Designing a minibinder against NimR

The target is NimR, an HTH-type transcriptional regulator from Betaproteobacteria.

Target sequence: MPQMPPAAATVPIQNVEDLRGPFYCRDEEFAAGSASPPHSHSWGHLNYAAHGTMQLDCAGARMLSPPQYGIWIPPGVVHSAWQRQAVRYRSLYVAPARCRRLPAQACSLRIGPIIRSILVDFAARGVREPQTVADRRLAQVVVDQLAGTPPEHSYLPAAGTPALAAVLDALAARPGDARTLAQWAEAVHTTERTLARRCREELGMTLGEWRQRLRYLRAVDALEAGRGVQEIAFDLGYGTASAFIAMFQRVAGMPPEQFRRTLLAGSGTGMDAIP

Starting binder: DAAYEALARAMRARAGLREEHLPDLRRKYEALRAAFERFRGNYRAFRAEFLMLLWDFLERNGMPPLYPDAQDAIYYALVRALEEAAEREERRRR

Co-folded model of the target and the binder:
């Protein structure tokens, strides 16, 4: 009789007490089902995946970032990690003295081309601890670029209350659902005004904005899985492939088919597939 | 105590809660009830406390970690029951 696979495997937490210099580069393969328990440490780190969507829980907020983003966790912030699928996890650790100009709260930060180029270079050369003056300068440039990046609370935040969670779960199950805010409010037995307030307070955005971000993340996953653009557009609730392509180009900076080609060309090379 | 029972039911369904775990669950529940009152509508802070206590409970009882969907199911079942209990208490005071 087949046994259920083990749920999550606990991943060892890297102890910052062993950090010898101002920076450390981590690059690991985490198996599907990997989890790290809630913990904190005195250093900060930028966390990202080579491709796919990174998920962490930070100070009670679900942090879910598409490939163009990393999750910044400041010193002292409690966080836990989850990987439903195998992931190539990468991070840059930053000593607390170098964190003063970085955000004080956990956030998503866009990984721009300068940051991406440096992190890809470190990974390609196997740099774990930038030791030379030149490599420490490169790591400092990453910090400087992050400090100039507008933080986002979370790309796709979770609900704090059951009523809003029911709406978000239904949207997650069927991203093409086109119900209005009023229709959702009726479905969860609340007023439109109350539901709108919950979205502002718990998500920091409207339900429409949240739905658009969900659809974008699902589009990225579907493109990586090889699905056709027309099928994706229909499943995500777009009336035409052209409407989906316009949304995708606005968000990703390129059309879906070009994005797919970029992912395939950069498979296994990390974030260098994203412009 | 309807909120405790909601927590226990969700833990049975999602985490494999067994009878031997009930005394520790009761202790965690009392901490969670106090945290819910302390944070008073700050659900992000409450969720952070919930996750810490849940992981500690699982570890102390030799239970495997839970995926986020199971964590969420337990969390929202607890929050719903705590909100309902608070509403019932307010109505009794009138």
């Amino acid at each position: 009789m087949p046994q259920m696979p083990p749920a999550a495997a606990t991943v060892p937490i890297q102890n910052v007490e062993d950090l010898r210099g101002p920076f450390y580069c981590r690059d690991e393969e985490f198996a599907a089902g990997s989890a790290s328990p809630p913990h904190s440490h005195s250093w900060g780190h930028l966390n990202y995946a080579a491709h796919g969507t990174m998920q962490l829980d930070c100070a009670g907020a679900r942090m879910l970032s598409p490939p163009q983003y990393g999750i910044w966790i400041p010193p002292g912030v409690v966080h836990s990690a989850w990987q439903r699928q195998a992931v190539r996890y990468r991070s840059l650790y930053v000593a607390p003295a170098r964190c003063r100009r970085l955000p004080a709260q956990a956030c998503s930060l866009r990984i721009g081309p300068i940051i991406r180029s440096i992190l890809v270079d470190f990974a390609a050369r196997g740099v774990r601890e930038p030791q030379t003056v030149a490599d420490r300068r490169l790591a400092q440039v990453v910090v400087d670029q992050l400090a100039g990046t507008p933080p986002e609370h979370s790309y796709l935040p979770a609900a704090g209350t059951p009523a809003l969670a029911a709406v978000l779960d239904a949207l997650a199950a069927r991203p093409g659902d086109a119900r209005t805010l009023a229709q959702w409010a009726e479905a969860v037995h609340t007023t439109e005004r109350t539901l709108a307030r919950r979205c502002r307070e718990e998500l920091g955005m409207t339900l429409g904005e949240w739905r658009q971000r969900l659809r974008y993340l699902r589009a990225v996953d579907a493109l990586e899985a090889g699905r056709g653009v027309q099928e994706i557009a229909f499943d995500l609730g777009y009336g035409t492939a052209s409407a989906f392509i316009a949304m995708f180009q606005r968000v990703a900076g390129m059309p879906p088919e070009q994005f797919r080609r970029t992912l395939l060309a950069g498979s296994g090379t990390g974030m260098d597939a994203i412009p | 105590d309807a909120a405790y029972e909601a927590l226990a039911r969700a833990m049975r369904a999602r985490a494999g809660l067994r009878e031997e775990h009930l005394p520790d669950l009761r202790r965690k529940y009392e901490a969670l009830r106090a945290a819910f009152e302390r944070f008073r509508g700050n659900y992000r802070a409450f969720r952070a406390e919930f996750l810490m206590l849940l992981w500690d409970f699982l570890e102390r009882n030799g239970m495997p970690p839970l995926y986020p969907d199971a964590q969420d199911a337990i969390y929202y079942a607890l929050v719903r029951a705590l909100e309902e209990a608070a509403e019932r208490e307010e109505r009794r005071r009138r």

Every structure and binding verdict here comes from computation, with no experimental measurement behind it.

The first mutant changes binder arginine 47 to proline. In helix 3, the arginine forms a salt bridge with target Asp57 and a hydrogen bond to the Gly60 backbone. Is the mutant better, worse or the same as its parent, the starting design?

Prediction: Far worse. No reliable bound arrangement emerges. Proline can make neither interaction, and it probably distorts the helix too.

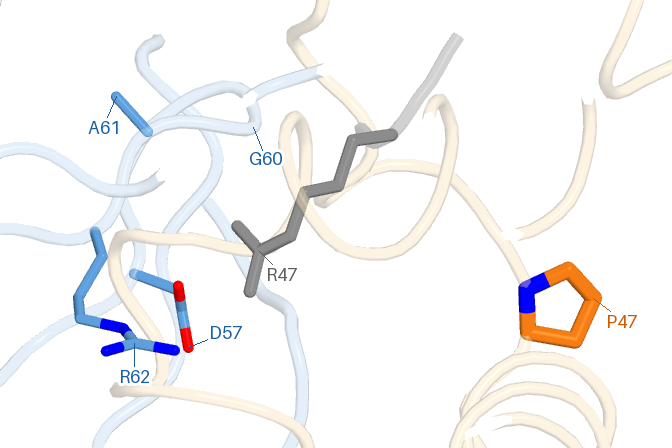
Arginine 47 to proline, overlaid on the parent's pose, with the old side chain gray, the new one orange and target Asp57, Gly60 and Arg62 blue. Only one of the repeated predictions is pictured each time, with dashes for its possible hydrogen bonds; the text goes by what most predictions agree on, which may be fewer bonds.

In helix 4, binder Asp69 forms a salt bridge with target Arg84. Would changing aspartate 69 to isoleucine be a step backward?

Prediction: Yes, a large one. Again the binder cannot be placed with confidence. Isoleucine has no charge to offer Arg84, which suggests that this pairing helps anchor the complex.

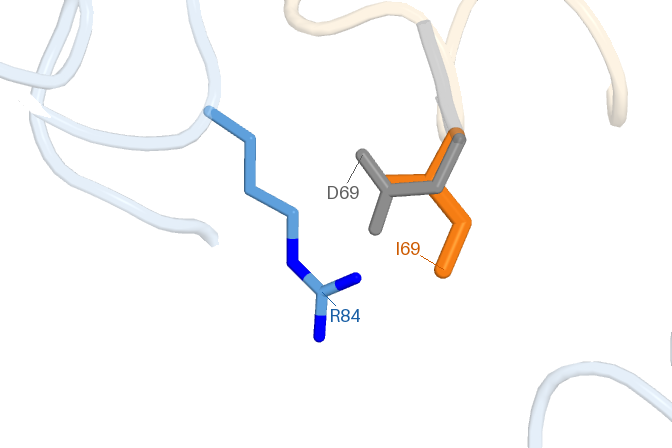
Aspartate 69 to isoleucine, beside target Arg84.

Tyr67, in the binder's loop between helices 3 and 4, rests against target Ala7, Gly33, Trp82 and Arg84. If we change tyrosine 67 to aspartate, does binding suffer?

Prediction: No, modelled binding improves, and this mutant becomes the parent. Asp67 touches target Pro5 and Trp82. Binder Trp55 and Gln71 leave Trp82, while Trp55 gains target Ser80 and binder Pro65 gains Ala35. A small acidic residue may let the loop settle better near the target's positive Arg84, although it forms no salt bridge.

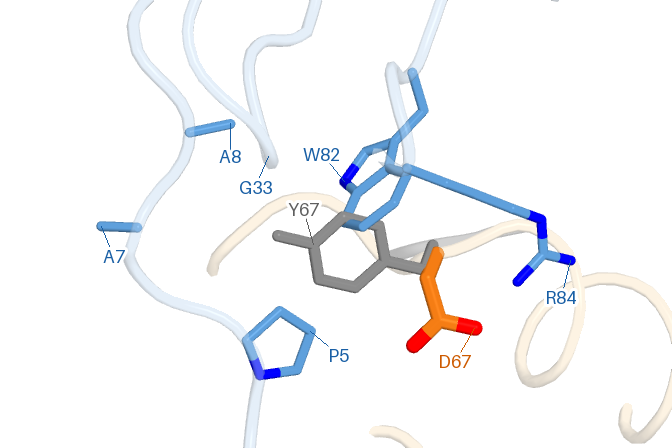
Tyrosine 67 to aspartate, among target Pro5, Ala7, Gly33, Trp82 and Arg84.

The next mutant combines arginine 14 to methionine with arginine 47 to lysine. Binder Arg14, in helix 1, only grazes target Met4, while Arg47 holds Asp57 and Gly60. Would one anticipate weaker binding than the parent's?

Prediction: Yes, much weaker binding is expected. Met14 makes no lasting contact, and Lys47 loses both partners while staying near the target's positive Arg62. Charge alone seems unable to replace arginine's reach and hydrogen bonding, though either substitution could contribute.

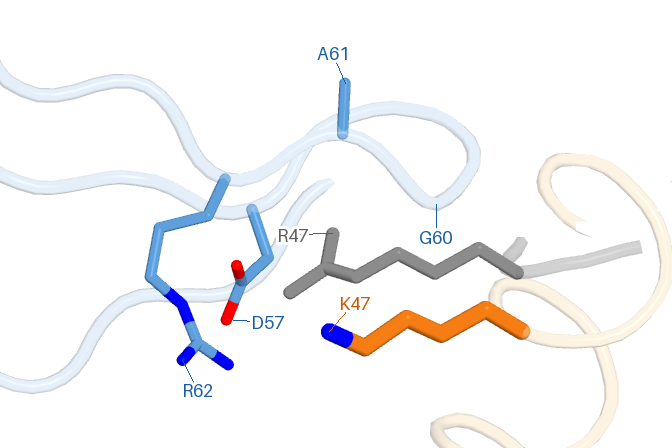
Arginine 47 to lysine, near target Asp57, Gly60 and Arg62.

Binder Tyr76, in helix 4, hydrogen bonds to the backbone of target Ala159 and lies against Thr161, Pro162 and Ala165. Does changing tyrosine 76 to phenylalanine improve binding?

Prediction: No, computed binding stays about the same, and the parent is kept. The hydrogen bond goes, but the ring retains its neighbours and adds target Gly160. The ring probably matters more than the hydroxyl.

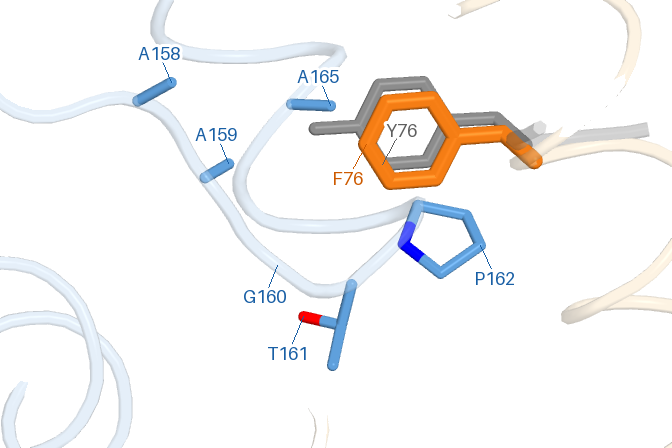
Tyrosine 76 to phenylalanine, against target Ala159, Gly160, Thr161, Pro162 and Ala165.

Also in helix 4, binder Pro68 sits against target Trp82 and Arg84, and Glu83 brushes target Pro162. What is the expected effect of proline 68 to valine together with glutamate 83 to arginine?

Prediction: Binding is expected to fall sharply. Val68 keeps Trp82 but trades Arg84 for target Arg62, and Arg83 remains marginal. Proline may shape the start of the helix, and extra positive charge may be unwelcome, but these effects cannot be separated.

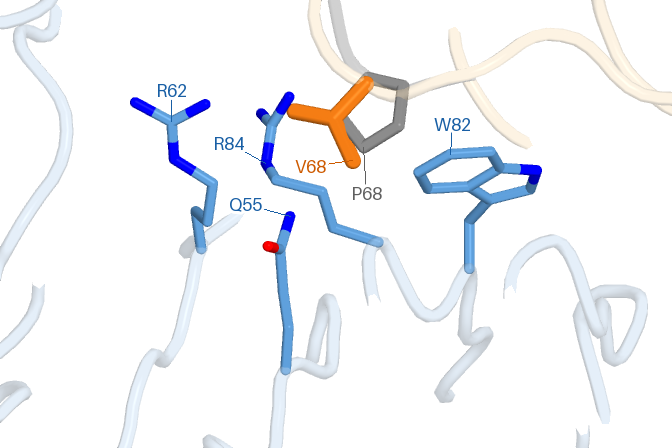
Proline 68 to valine, with target Arg62, Trp82 and Arg84.

Binder Glu59, in helix 3, has no consistent contact with the target. Is changing glutamate 59 to leucine better, worse or the same for binding?

Prediction: About the same, so the parent stays. Leu59 just reaches target Pro37, while binder Trp55 loses Ala35 and Ser80. The leucine probably buries too little surface to help.

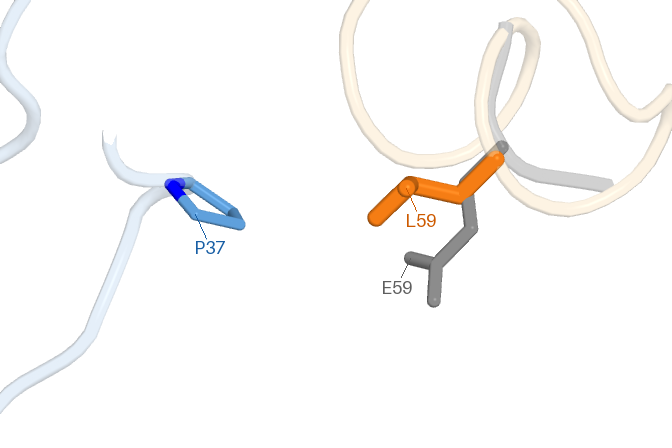
Glutamate 59 to leucine, near target Pro37.

Along helix 3, binder Arg44 leans on target Gly60 and Ala61, and Leu51 on target Asp57. Would arginine 44 to asparagine plus leucine 51 to arginine set the binder back?

Prediction: Yes, modelled binding worsens greatly. Asn44 keeps the same neighbours. Arg51 forms a salt bridge with Asp57, but binder Arg47 loses its own and hydrogen bonds to the target's Ala159 backbone. The arginines may compete for one partner, though the change at 44 could also cost something.

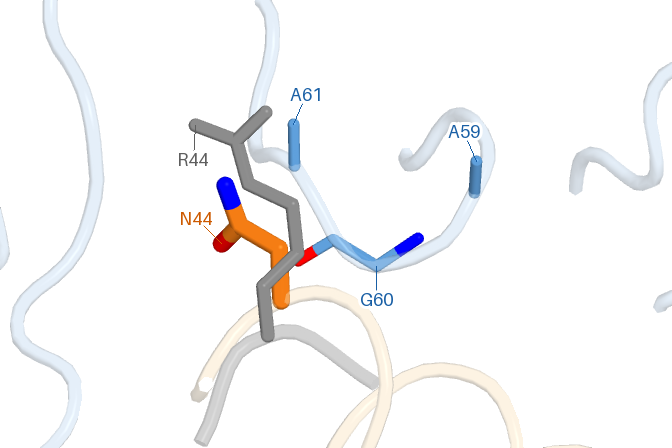
Arginine 44 to asparagine, beside target Ala59, Gly60 and Ala61.

The binder's loop residue Pro65 nestles against target Ala8 and Ala35, and Asp69 pairs with target Arg84. If we change proline 65 to valine and aspartate 69 to glutamate, does binding suffer?

Prediction: Yes, computed binding suffers. Glu69 preserves the salt bridge, but Val65 hardly reaches the alanines, and binder Trp55 loses Ala35 and Ser80. A looser loop or the longer acid could be responsible.

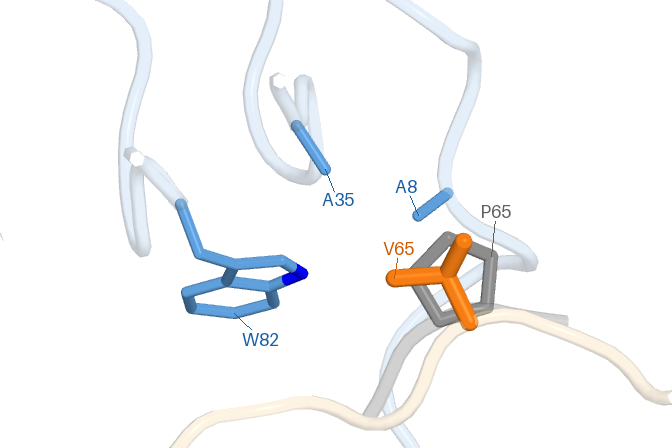
Proline 65 to valine, with target Ala8, Ala35 and Trp82.

Binder Arg80, in helix 4, lies against target Pro162. Would one anticipate weaker binding from arginine 80 to tyrosine?

Prediction: No, comparable binding is expected, and the parent is retained. Tyr80 covers the same proline, suggesting that this contact does not need a charge.

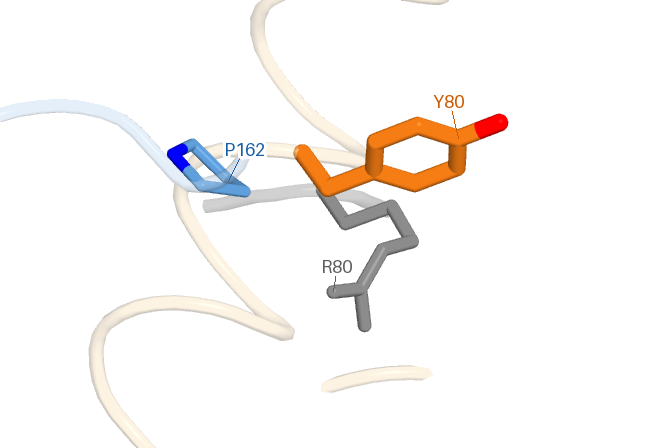
Arginine 80 to tyrosine, against target Pro162.

Another mutant pairs arginine 47 to serine with arginine 80 to histidine. In the parent, the first arginine engages target Asp57 and Gly60, and the second Pro162. Does this pair bind better?

Prediction: No, it is expected to bind far worse. Ser47 keeps the Gly60 hydrogen bond but lacks the salt bridge, and His80 only skims Pro162. The binder shifts, bringing its Trp55 and Gln71 to Asp57. Since position 80 tolerates tyrosine, the missing bridge is the likelier cause.

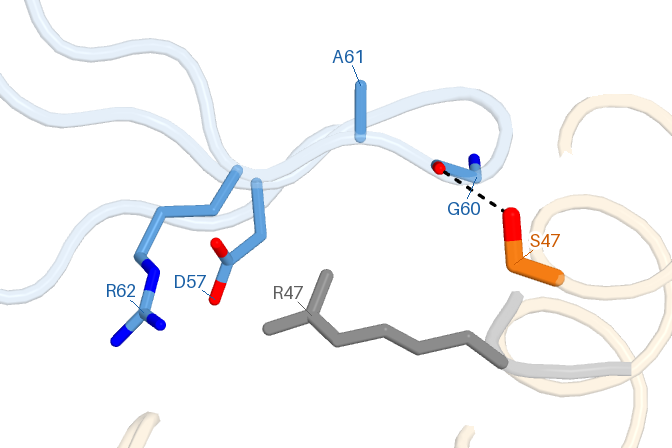
Arginine 47 to serine, near target Asp57, Gly60 and Arg62.

Binder Arg44 contacts target Gly60 and Ala61, while Glu83 scarcely meets target Pro162. What effect should we expect from arginine 44 to glutamine with glutamate 83 to phenylalanine?

Prediction: Binding is expected to diminish. Gln44 makes only glancing contact. Phe83 settles on Pro162, but binder Tyr76 loses both that proline and Thr161. The new ring may displace existing packing, and the loosened contact at 44 may add to the cost.

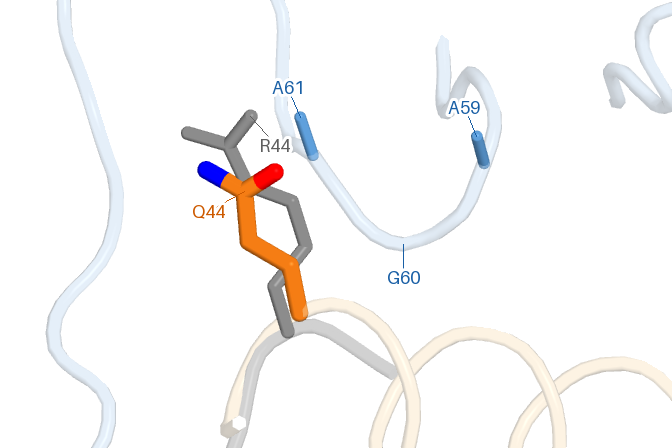
Arginine 44 to glutamine, beside target Ala59, Gly60 and Ala61.

Binder Leu25, in helix 2, makes no regular target contact, and Ala48, in helix 3, touches target Ala59. Is a mutant with leucine 25 to valine and alanine 48 to leucine better, worse or the same?

Prediction: Better, and both substitutions pass into the new parent. Val25 stays out of the interface, while Leu48 keeps Ala59 and reaches target Val78. Fuller coverage of this hydrophobic patch is a plausible reason, although neither change is tested alone.

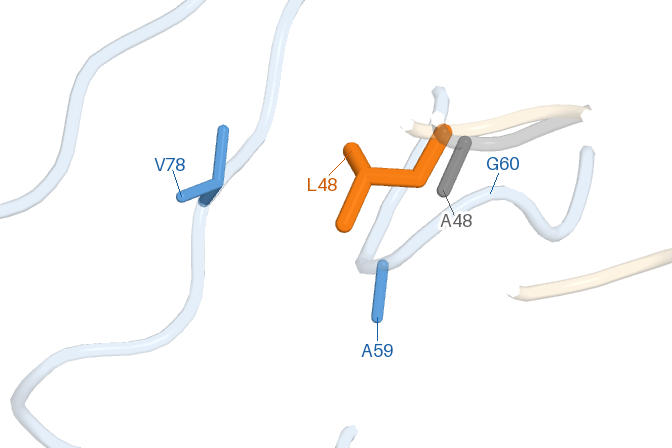
Alanine 48 to leucine, with target Ala59, Gly60 and Val78.

In this parent, Arg47 still bonds to target Asp57 and Gly60, and Met52, also in helix 3, rests on target Pro38. Would arginine 47 to histidine with methionine 52 to glutamine be a step backward?

Prediction: Yes, modelled binding drops steeply. His47 keeps the backbone hydrogen bond without the salt bridge, and Gln52 still meets Pro38. The lost bridge fits the earlier results at 47, though a polar amide against proline may hurt too.

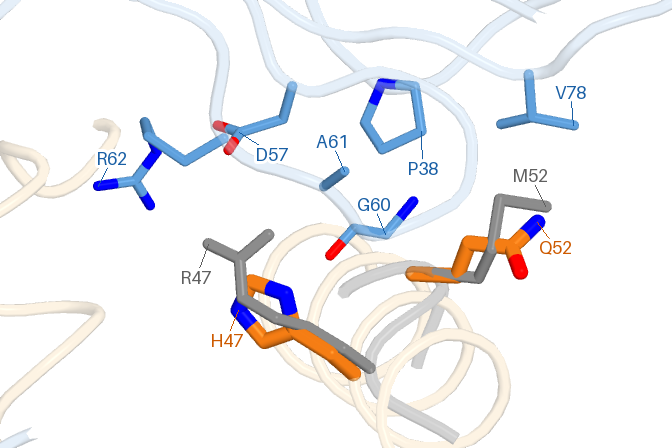
Arginine 47 to histidine and methionine 52 to glutamine, with target Pro38, Asp57, Gly60 and Val78.

Binder Arg80 still lies on target Pro162. If we change arginine 80 to glycine, does binding suffer?

Prediction: No, it is expected to hold steady, and the parent stays. Gly80 hardly contacts the proline, while binder Pro68 picks up target Arg84. The side chain at 80 appears dispensable.

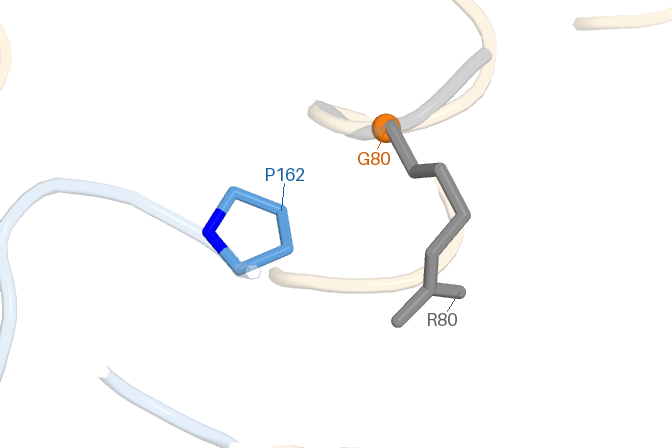
Arginine 80 to glycine, near target Pro162.

Binder Phe36, in helix 2, has no persistent target contact, and Tyr75, in helix 4, only grazes target Gly160. Do phenylalanine 36 to tyrosine and tyrosine 75 to phenylalanine improve binding?

Prediction: No, computed binding is about the same, and neither is kept. Tyr36 remains off the interface and Phe75 still grazes Gly160, so these hydroxyls probably matter little.

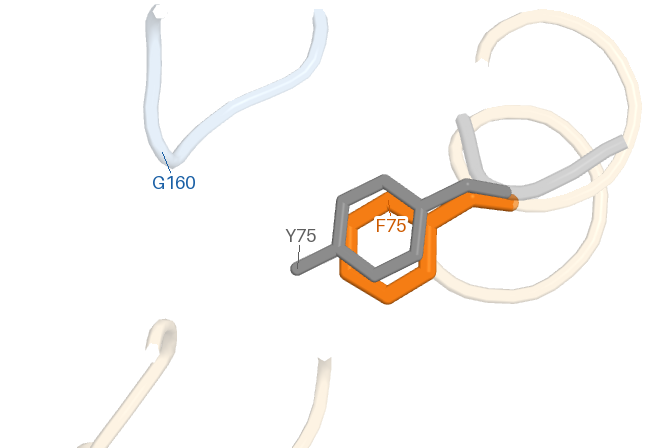
Tyrosine 75 to phenylalanine, beside target Gly160.

The best design overall carries leucine 25 to valine, alanine 48 to leucine and tyrosine 67 to aspartate. It is predicted to bind far better than the start, with a confidently modelled interface.

Final binder: DAAYEALARAMRARAGLREEHLPDVRRKYEALRAAFERFRGNYRAFRLEFLMLLWDFLERNGMPPLDPDAQDAIYYALVRALEEAAEREERRRR

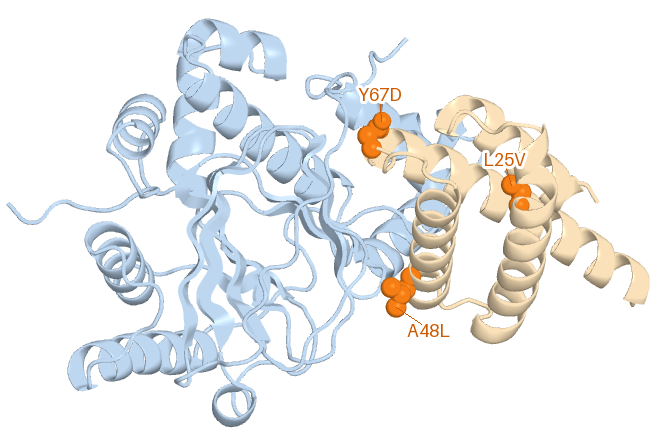
The final complex, with the target pale blue, the binder pale orange and side chains that differ from the start as orange spheres.

Against NimR, the predictions favor well-placed charges: binder Arg47 facing target Asp57, and an acid at 69 facing target Arg84. Every mutant replacing Arg47 fares far worse, though most carry a second substitution. Binder Asp72 also pairs with target Arg62, but its importance is untested.

Around these charges, the predictions favor aspartate over tyrosine at binder position 67, an aromatic ring at 76 against target Pro162 and its neighbours, and probably leucine at 48 reaching target Val78. The best design retains Met52 and Trp55 against the target's Pro38 region, and paired substitutions suggest keeping binder Arg44, Leu51, Pro65 and Pro68. Positions 36, 59, 75 and 80 tolerate the changes tried. The predictions discourage proline at 47, a hydrophobic residue at 69, and new side chains that may take a target partner away from an existing contact.